Biochemist: The target is an RNA polymerase sigma-70 region 4 domain-containing protein from Paenibacillus.

Target sequence: MESLILEITKEDKSAVKRLLSHYPKMMGTIEALRRKENRTKLEEQTLESWGRIVNELDSAMKMIEDEETRRIVEHRYIKAKKYKLTVDLFYSENLSERTIDRRLNAGIESITEALKRSEVI

Starting minibinder sequence: QSRALLFALKVELQDILLDVMLKVEIPDEKEDEAIKAFEKLAKEYFLKTDPEEVKKKLEKLFEEIKKQ

Computed backbone of the complex, before any changes:
């Protein structure tokens, strides 16, 4: 019973953060490859596989219920802003650093759940 | 090892392959050989090696393939 609700490990969250850190480069690469007239076999495979991964990450982001949490995660990982800049931005919106950290962790947990349910990971 | 970690590592290895393929400028006719060499290297060093070390070894390997 208890295992059905959970099984989001620290390793799962670390891996999801790691995957999200690659999102900006994956998007940039996809966009560049789409512009090419002639792609190699490797480039075709990359476009297909990374396109699917980005779509899954986008869907997982949309599944984050709390708008504040989603905005913070998006700023940190999708817009690729440094942690300090994300804290600075949302601190000016009256959120403490502790609250920003909790929102980031909650967002990562939500994304991890979504990806595991869809069997991406 | 968790599936999440293995998936993230697969993405990272693909990124390394693409980066090095472009940096060394592997000719199209040698692409299949280069990919096979990469796959062999990746299996040997999977989970054991710093990604930058893998990248450097791959660059050296691809330079050798290009020259042959």
């Amino acid at each position: 019973m208890e295992s059905l609700i959970l099984e989001i490990t620290k390793e799962d969250k670390s891996a999801v953060k790691r995957l999200l850190s690659h999102y900006p480069k994956m998007m940039g690469t996809i966009e560049a490859l789409r512009r090419k007239e002639n792609r190699t076999k490797l480039e075709e495979q990359t476009l297909e596989s990374w396109g699917r991964i980005v779509n899954e990450l986008d869907s997982a982001m949309k599944m984050i219920e709390d708008e504040e949490t989603r905005r913070i995660v998006e700023h940190r990982y999708i817009k690729a802003k440094k942690y300090k800049l994300t804290v600075d931005l949302f601190y000016s919106e009256n959120l403490s650093e502790r609250t920003i950290d909790r929102r980031l962790n909650a967002g990562i947990e939500s994304i991890t759940e979504a990806l595991k349910r869809s069997e991406v990971i | 090892q968790s599936r999440a970690l293995l998936f993230a590592l697969k993405v990272e290895l693909q990124d390394i392959l693409l980066d090095v393929m472009l940096k060394v400028e592997i000719p199209d006719e040698k692409e299949d050989e280069a990919i096979k060499a990469f796959e062999k290297l990746a299996k040997e060093y999977f989970l054991k090696t710093d990604p930058e070390e893998v990248k450097k070894k791959l660059e050296k390997l691809f330079e050798e393939i290009k020259k042959q």

Structural biologist: Every structure and binding effect here is predicted by computation, not measured.

Biochemist: In the first trial, what do the binder swaps p.Ala4Ile and p.Leu9Gln do to affinity?

Structural biologist: They raise predicted affinity, so this becomes the parent sequence. In the binder's first helix, Ala4 touches target Asp12 and Ile121, whereas the larger Ile4 nestles against target Ala15, Val16 and Leu115. Position 9 only grazes target Arg18 either way. Better hydrophobic packing is the likely reason, though neither swap is tested alone.

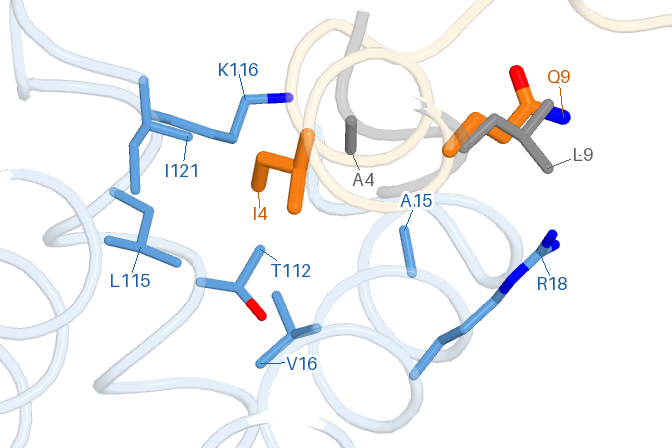
Swaps p.Ala4Ile and p.Leu9Gln, old side chains gray and new ones orange, with target Ala15, Val16, Arg18 and Leu115 in blue. Only one of the repeated predictions is pictured each time, with dashes for its possible hydrogen bonds; some don't hold up in repeat predictions, and the text doesn't count them.

Biochemist: Do p.Ser2Ile and p.Glu12Arg reduce affinity?

Structural biologist: Yes, predicted affinity falls sharply, and the binder has no reliable placement. In the parent sequence, Ser2 hydrogen-bonds to target Asp12, while Glu12 forms a salt bridge with target Arg18 and a hydrogen bond with target His22. Isoleucine lacks serine's hydroxyl, and arginine would probably repel Arg18.

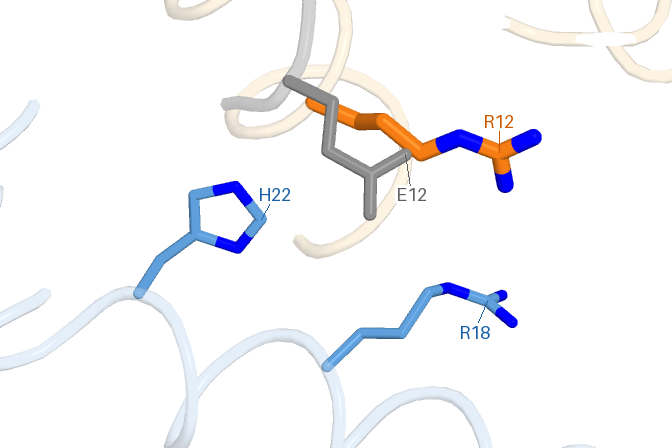
Swap p.Glu12Arg with target Arg18 and His22.

Biochemist: Do p.Phe7Met and p.Lys10Glu strengthen binding?

Structural biologist: No, modelled binding stays about the same, and neither is kept. Met7 retains phenylalanine's contact with target Ile53, trading target Ile121 for Leu19 and Glu56. Lys10 has no lasting partner, but Glu10 bonds to target Ser49 and Arg52. Losses near the binder's N-terminus may offset that.

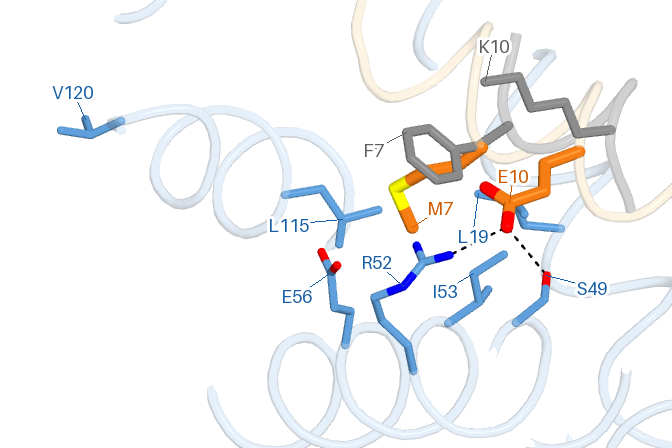
Swaps p.Phe7Met and p.Lys10Glu with target Leu19, Ser49, Arg52 and Ile53.

Biochemist: What do p.Gln9Arg, p.Gln14Asp and p.Leu18Lys do to affinity?

Structural biologist: They lower it greatly in the prediction. Arg9 puts positive charge beside target Arg18, and the shorter Asp14 loses glutamine's hydrogen bond to target Thr46. Lys18 gives up leucine's contacts with target Leu42, Thr46 and Trp50. Any of these could contribute.

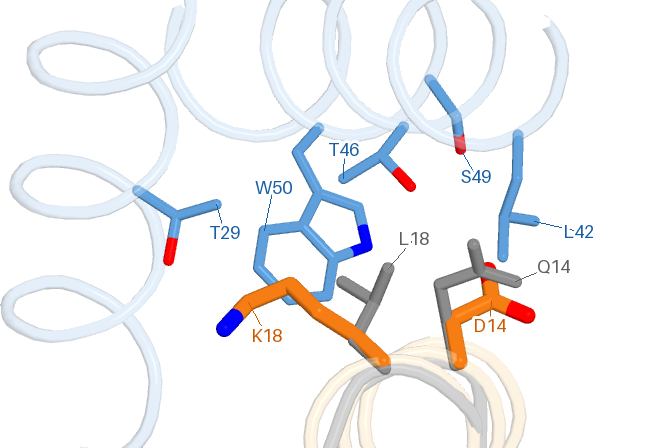
Swaps p.Leu18Lys and p.Gln14Asp with target Leu42, Thr46 and Trp50.

Biochemist: Do p.Arg3Trp, p.Leu18Trp and p.Asp19Trp reduce affinity?

Structural biologist: No, predicted affinity seems steady, and the parent sequence stays. Trp3 exchanges arginine's hydrogen bonds to the target backbone for contact with target Glu119. Trp18 still meets target Leu42 and hydrogen-bonds to target Thr46. Trp19 loses the salt bridge to target Lys25, so that pairing looks dispensable here.

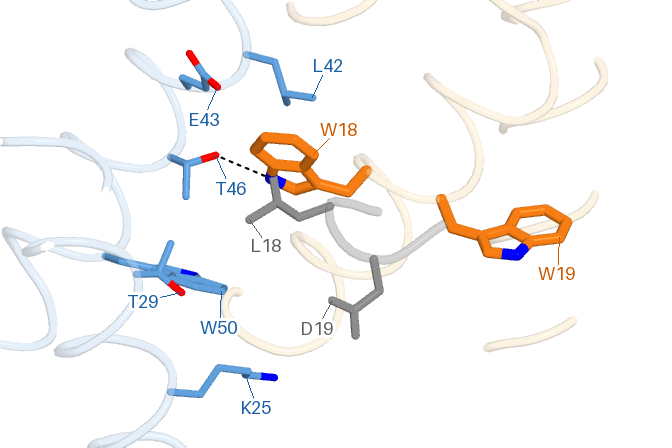
Swaps p.Leu18Trp and p.Asp19Trp with target Lys25, Leu42 and Thr46.

Biochemist: Do p.Leu18Asn and p.Asp28Leu strengthen binding?

Structural biologist: No, computed binding is about level, so they are set aside. Asn18 replaces leucine's nonpolar contacts with a hydrogen bond to target Thr46. In the binder's second helix, Leu28 reaches target Thr40, a loop residue, where Asp28 has no stable partner. Gains and losses may cancel.

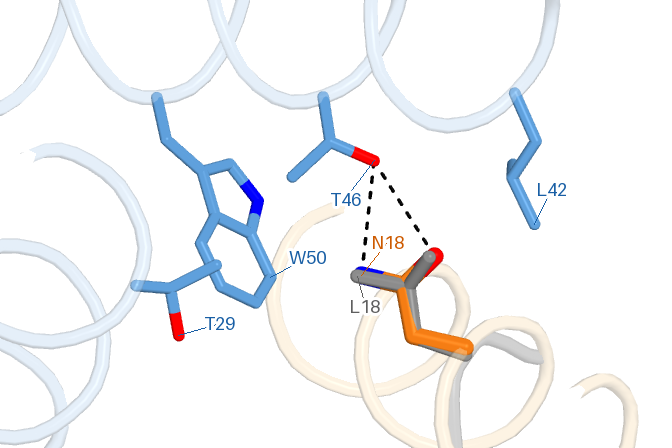
Swap p.Leu18Asn with target Leu42, Thr46 and Trp50.

Biochemist: What do p.Glu12Gly and p.Leu17Tyr do to affinity?

Structural biologist: Predicted affinity drops steeply. Glycine removes the bonds to target Arg18 and His22 and tends to destabilize helices. Tyr17 touches target Leu42 as leucine does, but binder Leu18 and Met21 lose their hold on it, perhaps because the ring crowds them.

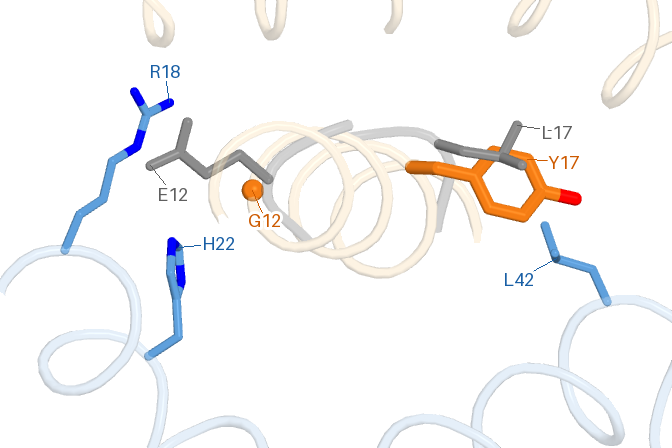
Swaps p.Glu12Gly and p.Leu17Tyr with target Arg18, His22 and Leu42.

Biochemist: Do p.Gln1Met, p.Gln9Tyr and p.Gln14Glu reduce affinity?

Structural biologist: No, it seems unchanged in the model, and none is adopted. Position 1 contributes little either way, and Tyr9 leans more fully on target Arg18. Glu14 trades the hydrogen bond to target Thr46 for bonds to target Ser49 and Trp50. Unlike aspartate, it keeps glutamine's reach, which may explain the tolerance.

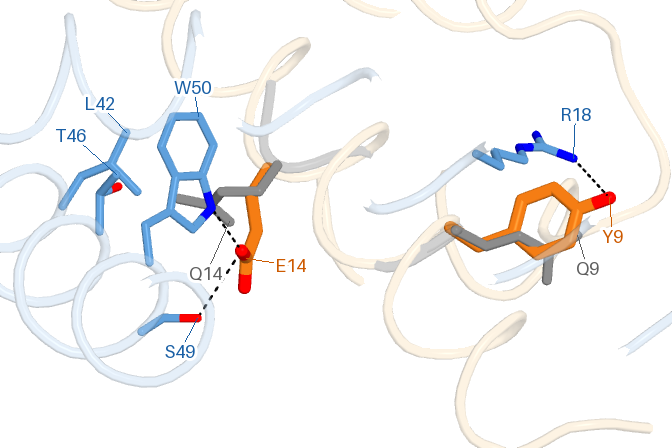
Swaps p.Gln14Glu and p.Gln9Tyr with target Arg18, Thr46, Ser49 and Trp50.

Biochemist: Do p.Ser2Arg, p.Ile4Val and p.Glu12Gln strengthen binding?

Structural biologist: No, predicted binding gets much weaker, with no dependable arrangement of the complex. Arginine replaces the small serine that bonds to target Asp12, valine offers target Ala15, Val16 and Leu115 less surface, and glutamine cannot form a salt bridge with target Arg18. Their shares can't be separated.

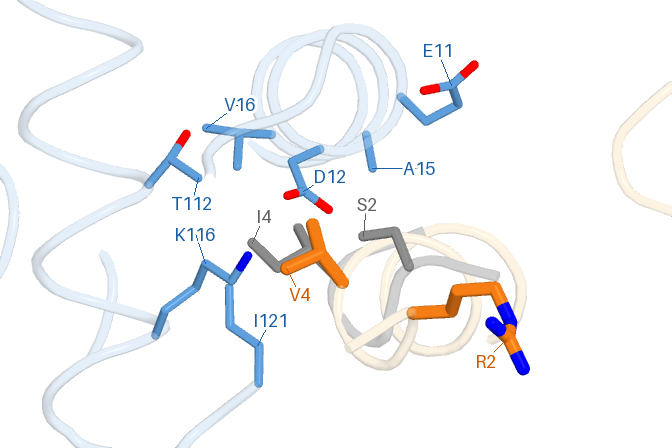
Swaps p.Ile4Val and p.Ser2Arg with target Asp12, Ala15 and Val16.

Biochemist: What do p.Arg3Asp, p.Leu17Met and p.Leu18Gln do to affinity?

Structural biologist: They lower predicted affinity substantially. Asp3 loses arginine's hydrogen bonds to the backbone of target Lys116 and Ile121. Met17 still touches target Leu42, while Gln18 leaves Leu42 and Trp50 but bonds to target Thr46. Asn18 makes a similar trade without harm, so I suspect the acid near the target's acidic C-terminus, though it isn't isolated.

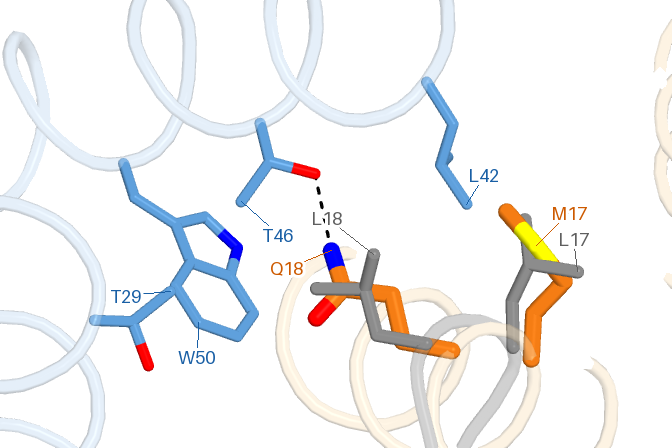
Swaps p.Leu18Gln and p.Leu17Met with target Leu42, Thr46 and Trp50.

Biochemist: Do p.Glu12Gln, p.Asp15Tyr and p.Glu31His reduce affinity?

Structural biologist: Yes, modelled affinity decreases. Gln12 keeps the hydrogen bond to target His22 but loses the salt bridge to target Arg18. Tyr15 spreads onto target His22 and Met26 but forfeits the salt bridge to target Lys25. His31 touches target Leu42 instead of Thr40. The added surface apparently doesn't repay the lost charge pairing.

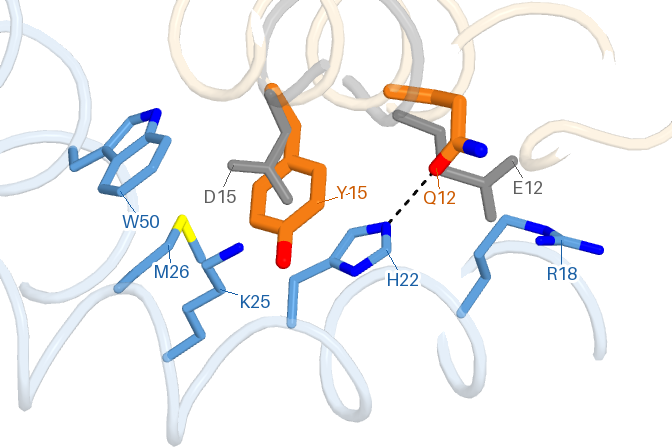
Swaps p.Asp15Tyr and p.Glu12Gln with target Arg18, His22, Lys25 and Met26, the old binder overlaid on the new pose.

Biochemist: Do p.Glu12Asp and p.Ile35Val strengthen binding?

Structural biologist: No, expected binding stays about the same, as does the parent sequence. Asp12 preserves the bonds to target Arg18 and His22, suggesting that charge matters more than length here. Val35, in the second helix, largely withdraws from target Leu42, while binder Glu31 gains contact with it.

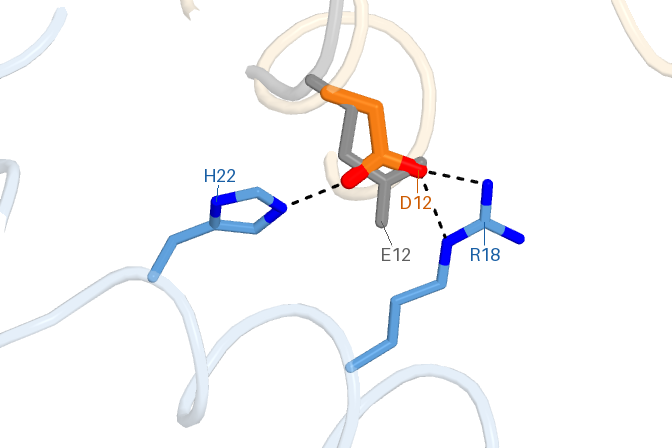
Swap p.Glu12Asp with target Arg18 and His22.

Biochemist: What do p.Asp15Arg and p.Leu17Phe do to affinity?

Structural biologist: They lower it, by the prediction. Arg15 hydrogen-bonds to target His22, but puts a like charge beside target Lys25, where aspartate forms a salt bridge. Phe17 keeps the contact with target Leu42. Repulsion is a plausible cause, although the ring may also matter.

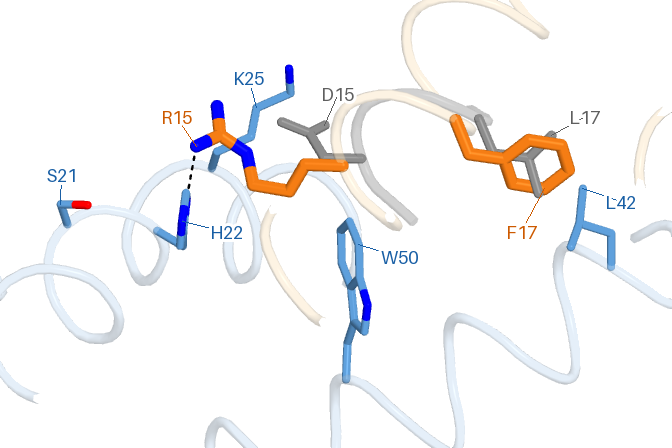
Swaps p.Asp15Arg and p.Leu17Phe with target His22, Lys25 and Leu42.

Biochemist: Do p.Val11Ile, p.Glu12Asp and p.Gln14Pro reduce affinity?

Structural biologist: Yes, predicted affinity falls heavily, and no trustworthy binding position emerges. Asp12 is tolerated elsewhere, so suspicion falls on the others. Val11 sits among target Leu19, His22, Met26 and Trp50, where isoleucine might be too large. Pro14 cannot make glutamine's hydrogen bond to target Thr46 and probably distorts the helix.

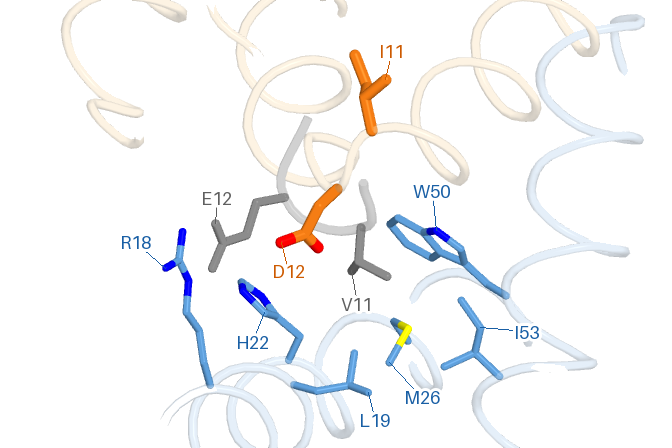
Swaps p.Val11Ile and p.Glu12Asp with target Arg18, Leu19, His22 and Trp50, the variant overlaid on the earlier design's pose.

Biochemist: Do p.Ser2Asp, p.Ala8Leu and p.Gln14Ala strengthen binding?

Structural biologist: No, computed binding gets weaker. Leu8 adds target Ala15 and Arg18 to alanine's contact with target Leu19. But Asp2 loses serine's contacts with target Glu11 and Asp12, both acidic, and Ala14 cannot hydrogen-bond to target Thr46. Those losses may outweigh the extra packing.

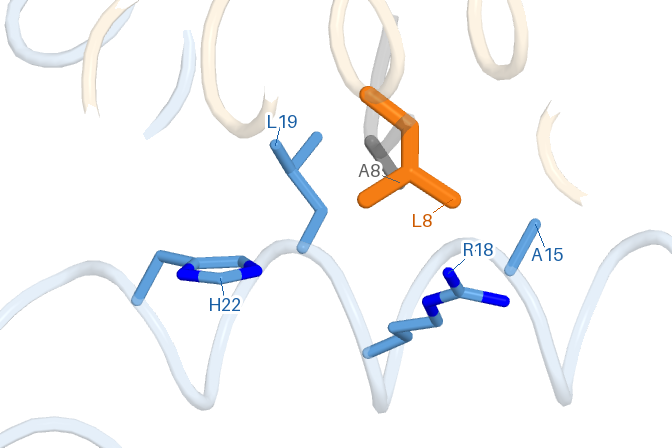
Swap p.Ala8Leu with target Ala15, Arg18 and Leu19.

Biochemist: What do p.Lys10Glu, p.Leu18Asn and p.Asp28Leu do to affinity?

Structural biologist: They raise predicted affinity, and this becomes the parent sequence. Unlike lysine, Glu10 forms a salt bridge with target Arg52, hydrogen-bonds to target Ser49 and touches target Ile53, despite the like charge of target Glu48 nearby. Asn18 again trades packing for a bond to target Thr46, and Leu28 meets target Thr40. That pair alone is neutral, so Glu10 appears to tip the balance in this setting, though it brings no net gain alongside Met7.

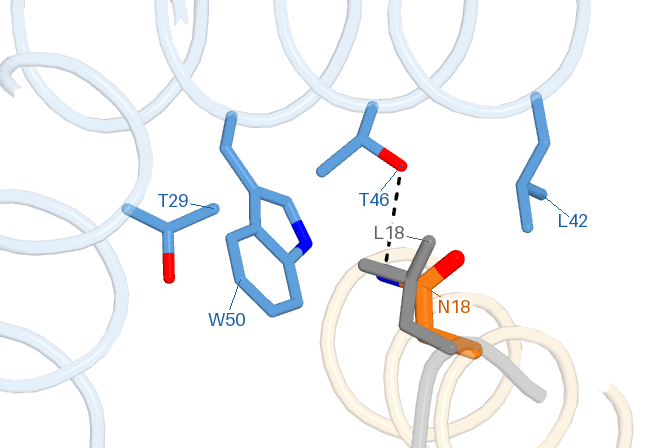
Swap p.Leu18Asn with target Thr29, Leu42, Thr46 and Trp50.

Biochemist: Do p.Phe7Met and p.Leu13Ala reduce affinity?

Structural biologist: No, predicted affinity seems steady, and the parent sequence stands. Met7 touches target Leu19, Ile53 and Glu56 just as phenylalanine does, so an aromatic ring seems optional. Position 13 has no lasting target contact either way.

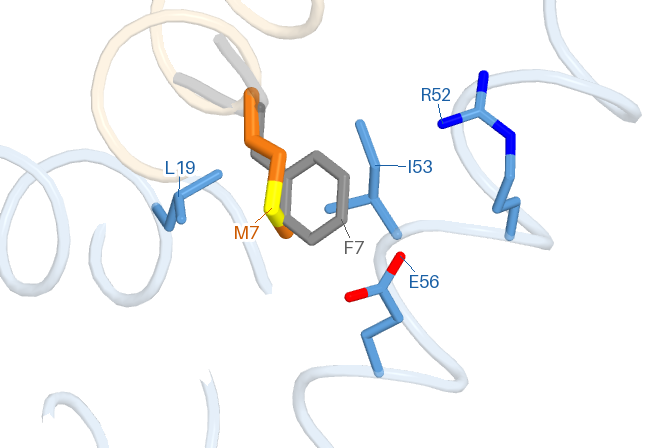
Swap p.Phe7Met with target Leu19, Ile53 and Glu56.

Biochemist: Which design is best overall?

Structural biologist: The one carrying p.Ala4Ile, p.Leu9Gln, p.Lys10Glu, p.Leu18Asn and p.Asp28Leu. It is predicted to bind far better than the start, with a confidently modelled interface.

Final sequence: QSRILLFAQEVELQDILNDVMLKVEIPLEKEDEAIKAFEKLAKEYFLKTDPEEVKKKLEKLFEEIKKQ

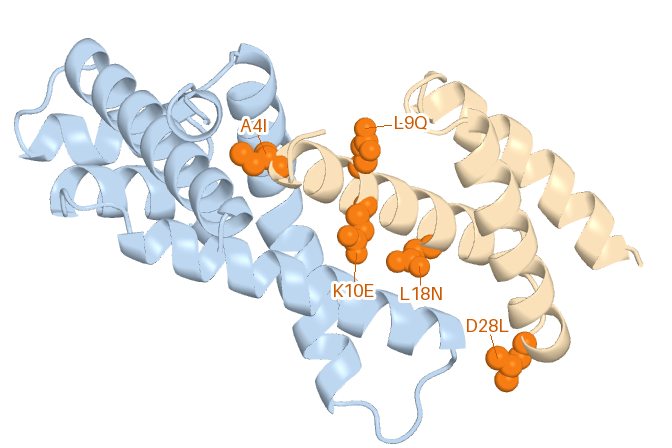
The final complex, target pale blue and binder pale orange, with side chains that differ from the start as orange spheres.

Biochemist: What does this target want from a binder?

Structural biologist: The predictions favor a first helix with a nonpolar core: Ile4 against target Ala15, Val16 and Leu115, phenylalanine or methionine at 7 against target Leu19 and Ile53, and Val11 beside target Met26 and Trp50. Around it, they favor acids at binder positions 10, 12 and 15, facing target Arg52, Arg18 and Lys25 respectively.

They also favor serine at 2, glutamine or glutamate at 14, and asparagine at 18 for target Thr46, though leucine and tryptophan are tolerated there. Binder Leu17, Met21 and Ile35 cover target Leu42, while Leu28 reaches target Thr40.

As most swaps come in groups, the cautions are inferences. The predictions argue against removing or reversing the charge at 12 or 15, short side chains or proline at 14, an acid at 2 or 3, a positive charge at 9 or 18, and replacing Leu17.